# Substitutions in a nanobody against an MmyB-like ligand binding domain

The starting design was a 126-residue nanobody, modelled with all three CDR loops against a mostly helical patch of its target, the MmyB-like transcription regulator ligand binding domain-containing protein from Microbacteriaceae. Every structure and outcome here was computed, and none was measured.

Target sequence: MHDDEHRRDQRADLREMLDSWEGIPAFLRDKHLDIVAANGLARALSPAFNEGVNLARFAFIDAAVDRDDPNYPRAAGHVAAMLRESLDLHHEDDPFRDIVGELSAKSRDFATAWAEERPADNSGSVPFVTPVGRMQLNFQQLIVPGGSGDVLMVFRPADHSAQVALTRLAEVAAGASEA

Starting nanobody: QVQLQESGGGLVMTGGSLRLSCAVSGRISRFLQMAWFRQAPGKEREFVSGMRVFQDKTYSADSVKDRFTISRDKTKNTVYLQMNSLKPEDTAVYYCAAFKGLNWDGNFRPSDYDYWGQGTQVTVSS

Folding the sequences together gives this model.
């Protein structure tokens, strides 16, 4: 069966599409919540979106996360819900066991979020703290066809203030590249 | 709507063995812990053995340590209790229970568990 080759080809096409987008932060994550591709604006938005990062490990055990932020519980809840939904849809495998086992052992926040059984939403609103300031972005999850479990995450500004901040972030990221 | 269904109870002689099964209908991913409890006539429900669903960690009450083993079949959504060297004191109704969270203090209290089976009778005769 050639499912892995089809997935790799599909991911390459999606990477090219993401890289062509300007002004729209977007990334691709797999069923285990590993980031497999991200455009420059997504990487500028958060270190969570760098390729190879696991979103659940980042949210619940990474030292860079400020878990005293009043918005953290809602953001963490979204991540736990995404992981649970993916586990339910794609059957338990060793990477799922490793992730859930590690997070439940190391993070009371994870165990709490898991027990709340928050439903996974295809869209929601998340605050970001960036070098140019705080911004509220609305996310949309787009399921990649073919049953792989890959999901495209796309962000849009929630309001005018977020649009201004996102534009400034894009300018700073482009300027840093010129330096 | 999670349902837990125990099976495998019955009458056995002292020194014998039984294997209890707990079939989980629905998604086992909803739980971080599962456990067996038992209740003898006139007594409170007590912890027997438990496990963290996504880790290779199991726990047993001192009274059954080295005789009872909890395990899980990852492909069948089933948890087992293997009971060896049974004694008359093991006579009880055995319940499978599931908890969405973790017992961080090491105490396995019945009041923490969210879902319970109907129970299966184990009777150990002299």
């Amino acid at each position: 069966m050639h499912d892995d080759e089809h997935r790799r080809d599909q991911r390459a096409d999606l990477r090219e599409m993401l890289d062509s987008w300007e002004g729209i932060p977007a990334f691709l994550r797999d069923k285990h919540l590993d980031i497999v591709a991200a455009n420059g604006l997504a990487r500028a938005l958060s270190p969570a979106f760098n390729e190879g990062v696991n979103l659940a490990r980042f949210a619940f055990i990474d030292a860079a996360v400020d878990r005293d932020d009043p918005n953290y519980p809602r953001a963490a809840g979204h991540v736990a819900a995404m992981l649970r939904e993916s586990l339910d849809l794609h059957h338990e495998d060793d990477p799922f066991r490793d992730i859930v086992g590690e997070l439940s052992a190391k993070s009371r926040d994870f165990a709490t979020a898991w027990a709340e059984e928050r439903p996974a939403d295809n869209s929601g609103s998340v605050p970001f703290v960036t070098p140019v300031g705080r911004m509220q972005l609305n996310f949309q999850q787009l399921i990649v066809p073919g049953g792989s479990g890959d999901v495209l995450m796309v962000f849009r500004p929630a309001d005018h203030s977020a649009q201004v901040a996102l534009t400034r972030l894009a300018e700073v990221a482009a300027g840093a590249s010129e330096a | 709507q999670v349902q837990l269904q125990e099976s495998g109870g019955g009458l056995v002689m002292t020194g014998g063995s039984l294997r209890l099964s707990c079939a989980v209908s629905g998604r086992i991913s909803r739980f971080l812990q599962m456990a067996w409890f038992r209740q003898a006539p006139g007594k409170e429900r007590e912890f027997v053995s438990g496990m963290r669903v996504f880790q290779d960690k199991t726990y047993s009450a001192d009274s059954v340590k080295d005789r009872f083993t909890i395990s899980r079949d990852k492909t069948k959504n089933t948890v087992y209790l293997q009971m060896n060297s049974l004694k008359p004191e093991d006579t009880a109704v055995y319940y499978c229970a599931a908890f969405k969270g973790l017992n961080w203090d090491g105490n396995f209290r019945p009041s923490d568990y969210d879902y319970w089976g109907q129970g299966t009778q184990v009777t150990v005769s002299s």

Residues are numbered sequentially along each chain, without an antibody numbering scheme.

In CDR1, the nanobody's Ser29 and Leu32 lay near the target's Trp114, while Arg27 and Arg30 formed salt bridges with the target's Asp88 and Glu117. CDR2 placed Phe54 against the target's Leu87, Arg97 and Val100. From CDR3, Lys100 reached the target's Glu117, and Trp104 rested on the target's Ala105, Ser107, Arg108 and Ala111. The framework's Arg72 paired with the target's Glu92.

Each mutant carried one new nanobody substitution and was compared with the best design so far.

## Ser29Thr

Ser29 in CDR1 leaned on the target's Leu87 and made a backbone hydrogen bond to Trp114. Changing it to threonine enhanced predicted binding, and the substitution was kept.

Thr29 preserved both interactions. Over in CDR2, Val53 gained a backbone hydrogen bond to the target's Arg97, and Asp56 a salt bridge to the same residue. Threonine's extra methyl group may have filled the space beside the target's Leu87 better or steadied the loop.

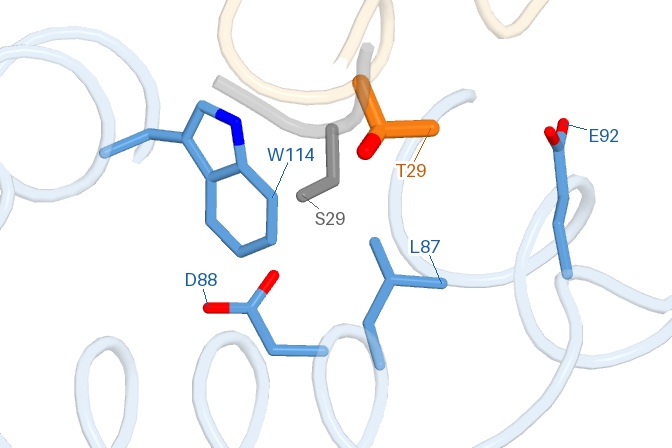
Ser29Thr, with the old side chain in gray, the new one in orange, and the target's Leu87, Asp88, Glu92 and Trp114 in blue. The close-ups each come from a single predicted structure, whose polar contacts are dashed; the text counts only contacts that most of the models share.

## Phe54Asp

The ring of Phe54 in CDR2 sat against the target's Leu87, Arg97 and Val100. With aspartate there, predicted binding fell far below that of the best design so far.

The mutant could not be placed on the target with confidence. A nearby arginine might seem to invite an acid, but leucine, valine and the stalk of arginine make a greasy surface. Aspartate would cover little of it and is costly to strip of water.

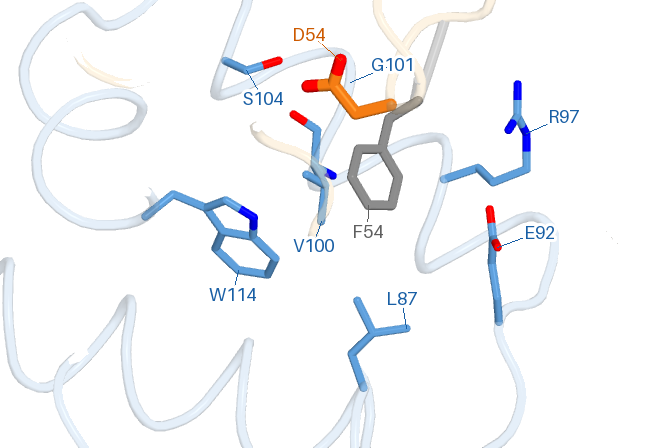
Phe54Asp laid onto the earlier design's pose, near the target's Leu87, Arg97 and Val100.

## Arg27Asn

Arg27 in CDR1 lay along the target's Asp88, forming a salt bridge and a hydrogen bond to its backbone. The Arg27Asn substitution was roughly neutral for predicted affinity and was not carried forward.

Asn27 still hydrogen-bonded to the target's Asp88. A neutral polar contact apparently served about as well as the charge pair, as often happens where water competes for the charges.

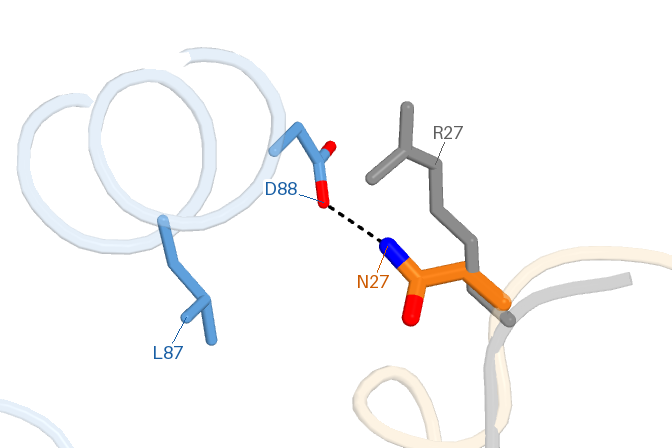
Arg27Asn beside the target's Leu87 and Asp88.

## Leu32Lys

Leu32 in CDR1 nestled among the target's Ser104, Ala111 and Trp114. The predicted affinity with lysine in its place trailed the best design so far by a wide margin.

No reliable binding pose emerged. Lysine has a hydrocarbon stalk, but its charged tip would find no acidic partner among those residues, which probably made it a poor occupant.

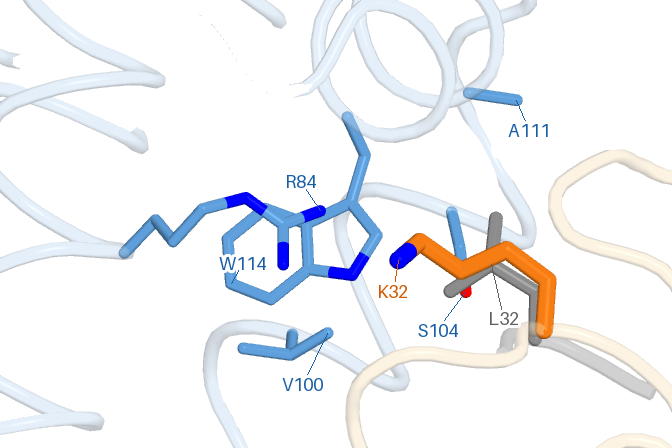
Leu32Lys laid onto the earlier design's pose, near the target's Ser104, Ala111 and Trp114.

## Leu32Ser

The same leucine, tucked against the target's Ser104, Ala111 and Trp114, was next replaced with serine. We would expect this mutant to bind much more weakly than the best design so far.

Again the pose was uncertain. Serine carries no charge, so charge alone could not account for both results. The likelier common cause was the loss of leucine's branched, nonpolar end.

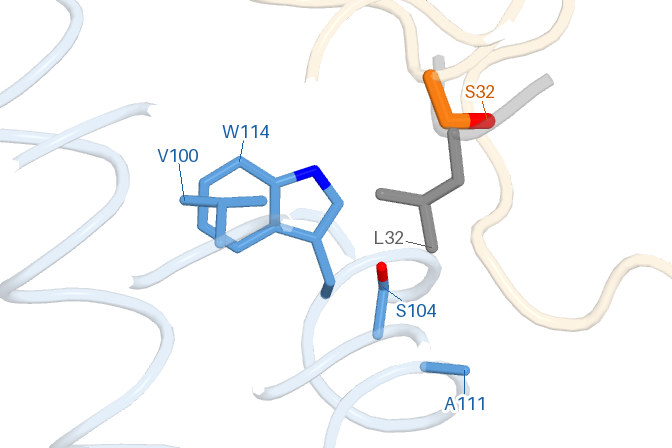
Leu32Ser with the target's Val100, Ser104, Ala111 and Trp114.

## Leu102Gln

Leu102 in CDR3 touched the target's Ser104. Swapping it for glutamine strengthened predicted binding, and Gln102 joined Thr29 in the best design so far.

Gln102 lay against the target's Ala115 instead, and the nanobody's Gln55 gained a hydrogen bond to the backbone of the target's Gly101. Meanwhile, the nanobody's Trp104 lost its contacts with the target's Ala105, Ser107 and Arg108. A polar side chain may have suited this spot better, but such a mixed exchange does not clearly explain the gain.

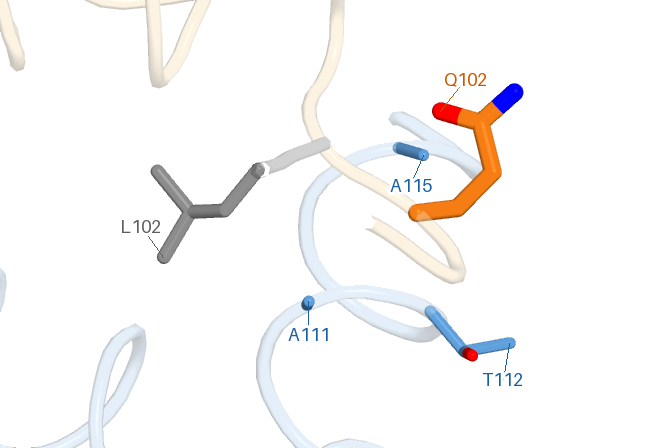
Leu102Gln, with the earlier nanobody laid onto the new pose, near the target's Ala111, Thr112 and Ala115.

## Phe54Trp

Phe54, still covering the target's Leu87, Arg97 and Val100, was enlarged to tryptophan. Predicted binding dropped steeply relative to the best design so far.

Trp54 kept those partners, reached the target's Glu92 and made a backbone hydrogen bond to Arg97. But the nanobody's Thr29 lost its hold on the target's Leu87 and Trp114, and Lys74 came away from the target's Arg97. The bigger ring seems to have made room for itself at its neighbors' expense.

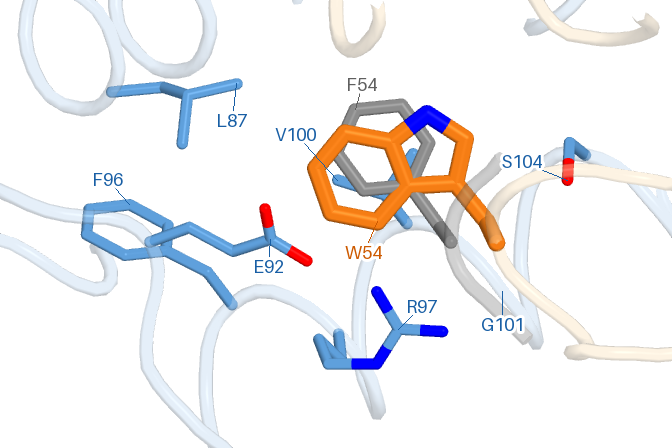
Phe54Trp among the target's Leu87, Glu92, Arg97 and Val100.

## Leu32Ile

Leu32, in its niche by the target's Ser104, Ala111 and Trp114, was exchanged for its isomer, isoleucine. The substitution sharply reduced predicted affinity.

Ile32 touched the target's Ser104 and Trp114 but no longer Ala111. Along CDR1, Thr29 lost its backbone hydrogen bond to the target's Trp114, and Arg27 its salt bridge to Asp88. Isoleucine branches closer to the backbone than leucine, which may have displaced the loop. Being hydrophobic was apparently not enough without the matching shape.

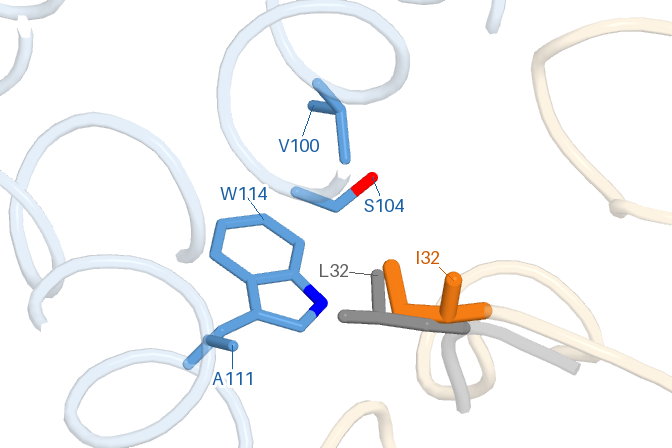
Leu32Ile with the target's Val100, Ser104, Ala111 and Trp114.

## Arg52Phe

In the best design so far, Arg52 of CDR2 hydrogen-bonded to the target's Ser104. The predicted affinity with phenylalanine there fell well short of that design's.

Phe52 found no lasting contact with the target. Its ring cannot replace arginine's hydrogen bond, though that alone seems a small cause for so large a loss. Arginine may also have supported the surrounding loops.

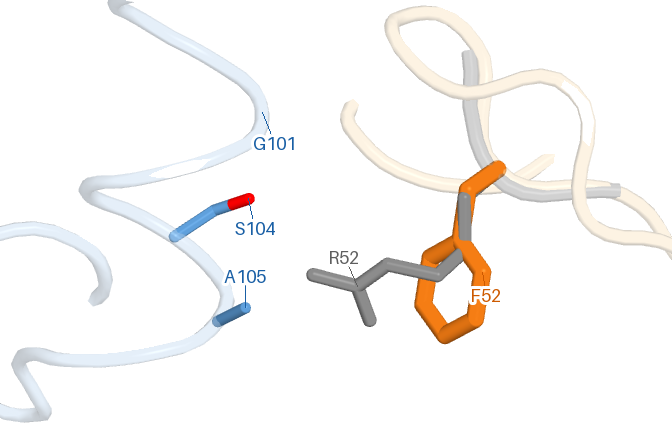
Arg52Phe near the target's Gly101, Ser104 and Ala105.

## Thr29Ser

Thr29, resting on the target's Leu87 and bonded through the backbone to Trp114, was returned to serine, now with Gln102 present. We would expect this mutant to bind more weakly than the best design so far, so threonine stayed.

Ser29 kept both interactions and even added a hydrogen bond to the target's Asp88. Threonine was thus favored in both backgrounds, suggesting that its methyl group was worth more than the extra polar contact.

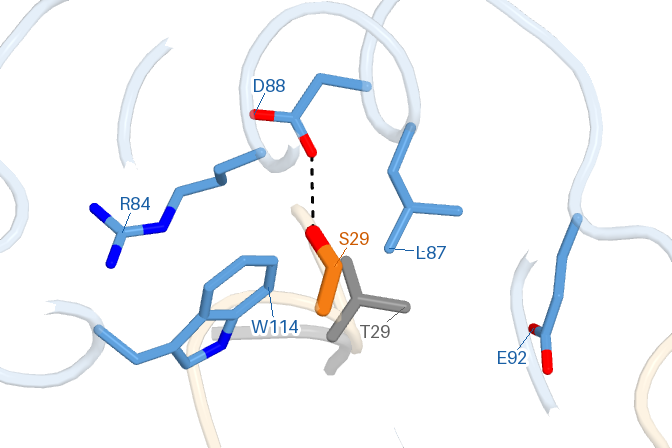
Thr29Ser with the target's Leu87, Asp88, Glu92 and Trp114.

## Tyr113Val

Tyr113 in CDR3 had no persistent contact with the target. Replacing it with valine improved predicted binding, and the substitution was carried forward with Thr29 and Gln102.

Val113 also stayed clear of the target, but other nanobody residues adjusted. Thr29 reached the target's Glu92, Arg30 gained a backbone hydrogen bond to Trp114, and Lys100 settled against Glu117, while Gln102 left the target's Ala115. The benefit was presumably indirect, perhaps a change in how CDR3 sat beside CDR1.

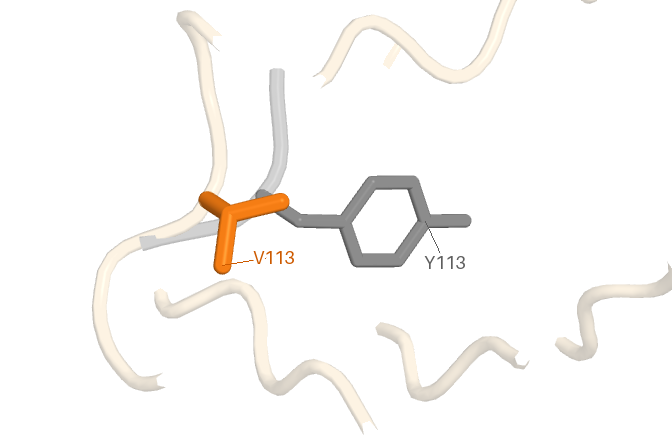
Tyr113Val, with no target residue close enough to be drawn.

## Gln55Glu

Gln55 in CDR2 lay on the target's Gly101 and hydrogen-bonded to its Ser104. With glutamate there, predicted binding was about level with the best design so far, which kept its glutamine.

Glu55 held the contact with the target's Gly101 but lost the hydrogen bond and formed no salt bridge. The two side chains are similar in shape, and that may have been enough here.

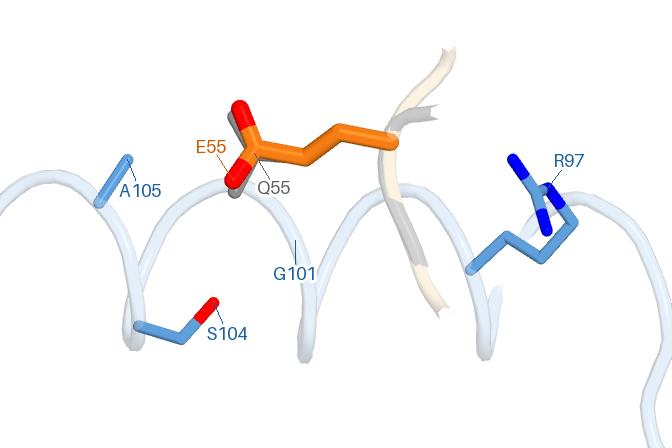
Gln55Glu near the target's Arg97, Gly101, Ser104 and Ala105.

## Leu32Ile on the Val113 background

Leu32 still contacted the target's Ser104, Ala111 and Trp114 when isoleucine was tried with Val113 present. The substitution greatly lowered predicted affinity.

As before, Ile32 missed the target's Ala111, and Thr29 lost its backbone hydrogen bond to the target's Trp114. This time the nanobody's Gln55 and Gln102 also let go of the target's Ser104. The repeated losses strengthened the case that this site needed leucine's particular shape.

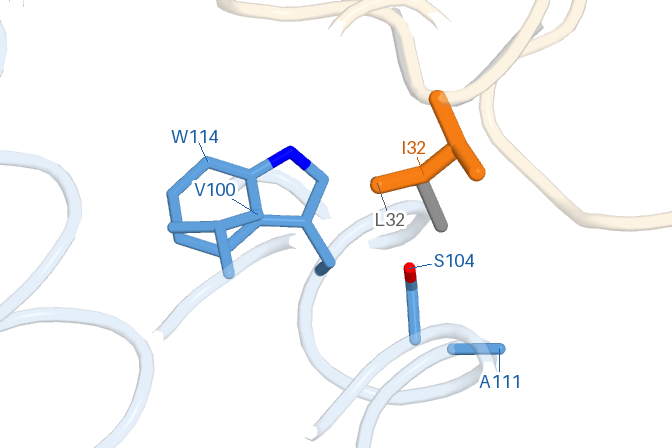
Leu32Ile in the Val113 background, with the target's Val100, Ser104, Ala111 and Trp114.

## Phe54Ile

Phe54, on the target's Leu87, Arg97 and Val100, was changed to the smaller, aliphatic isoleucine. The resulting affinity was predicted to lag far behind that of the best design so far.

Ile54 touched the same residues, yet the interface loosened around it. The nanobody's Thr29 left the target's Glu92, Leu32 left Ser104, and Val53 lost its backbone hydrogen bond to Arg97. Taken with the aspartate and tryptophan results, this suggested that a flat ring of phenylalanine's size seated the loops best.

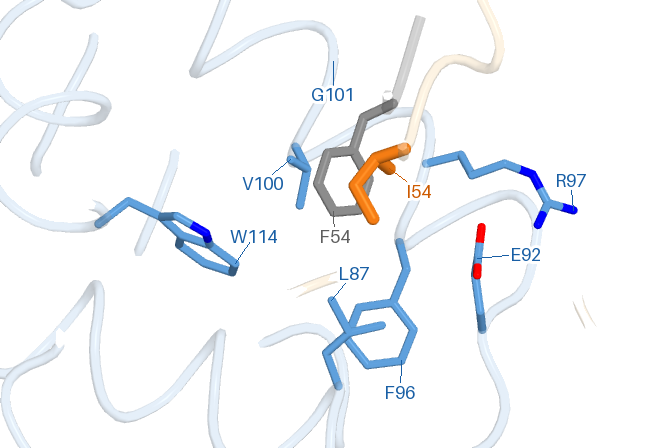
Phe54Ile among the target's Leu87, Glu92, Arg97 and Val100.

## Val53Asp

Val53 in CDR2 made a backbone hydrogen bond to the target's Arg97. With aspartate there, we would expect much weaker binding than from the best design so far.

Asp53 kept that bond and added a salt bridge to the same arginine, but CDR1 shifted. Its Arg27 and Ile28 picked up contacts with the target's Glu117, and Ile28 also with Arg84, while Thr29 lost the target's Leu87, Glu92 and Trp114. The new charge pair probably could not pay for that rearrangement.

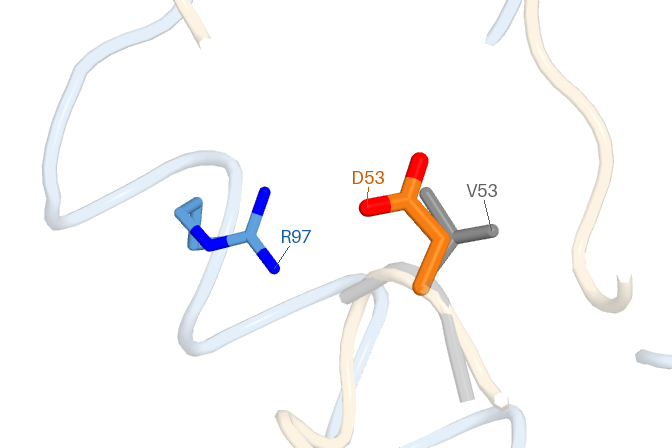
Val53Asp beside the target's Arg97.

## The resulting design

The best design overall was Ser29Thr + Leu102Gln + Tyr113Val. It had a confidently modelled interface and was predicted to bind far better than the starting nanobody.

Final nanobody: QVQLQESGGGLVMTGGSLRLSCAVSGRITRFLQMAWFRQAPGKEREFVSGMRVFQDKTYSADSVKDRFTISRDKTKNTVYLQMNSLKPEDTAVYYCAAFKGQNWDGNFRPSDVDYWGQGTQVTVSS

In this model, Gln102 lay against the target's Ser104 and hydrogen-bonded to its backbone, and the nanobody's Trp104 again rested on the target's Ala105, Ser107 and Arg108.

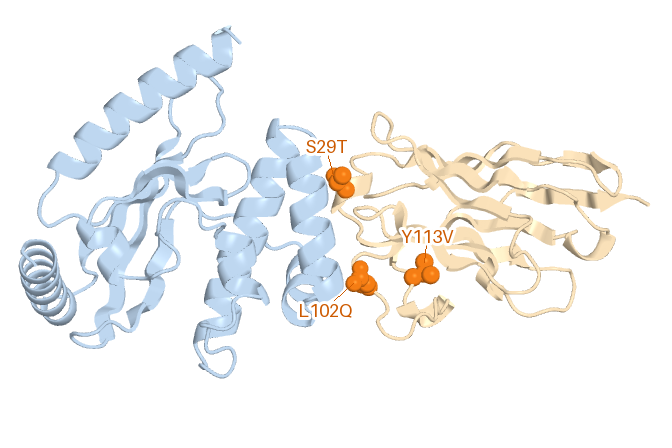
The whole final complex, with the target in pale blue, the nanobody in pale orange, and the side chains that differ from the start as orange spheres.

## What this target wants from a binder

The predictions favored two closely fitted hydrophobic anchors on the nanobody: leucine at position 32, against the target's Ser104, Ala111 and Trp114, and phenylalanine at 54, against the target's Leu87, Arg97 and Val100. Every replacement tried at either position, even a conservative one, was predicted to be very costly.

Around these anchors, they favored threonine at nanobody position 29, arginine at 52, valine at 53, glutamine at 102 and, away from the interface, valine at 113. Positions 27 and 55 each tolerated the polar alternative tried. Salt bridges from the nanobody's Arg30 and Lys100 to the target's Glu117, Asp56 to Arg97, and Arg72 to Glu92 were present in the final model, but their importance was not tested.

The predictions argued against changing the anchors' size, branching or polarity, and against buying a new contact at the price of CDR1's fit. The backbone hydrogen bond from the nanobody's Thr29 to the target's Trp114 disappeared in several of the mutants predicted to bind far more weakly, which makes it a feature worth preserving.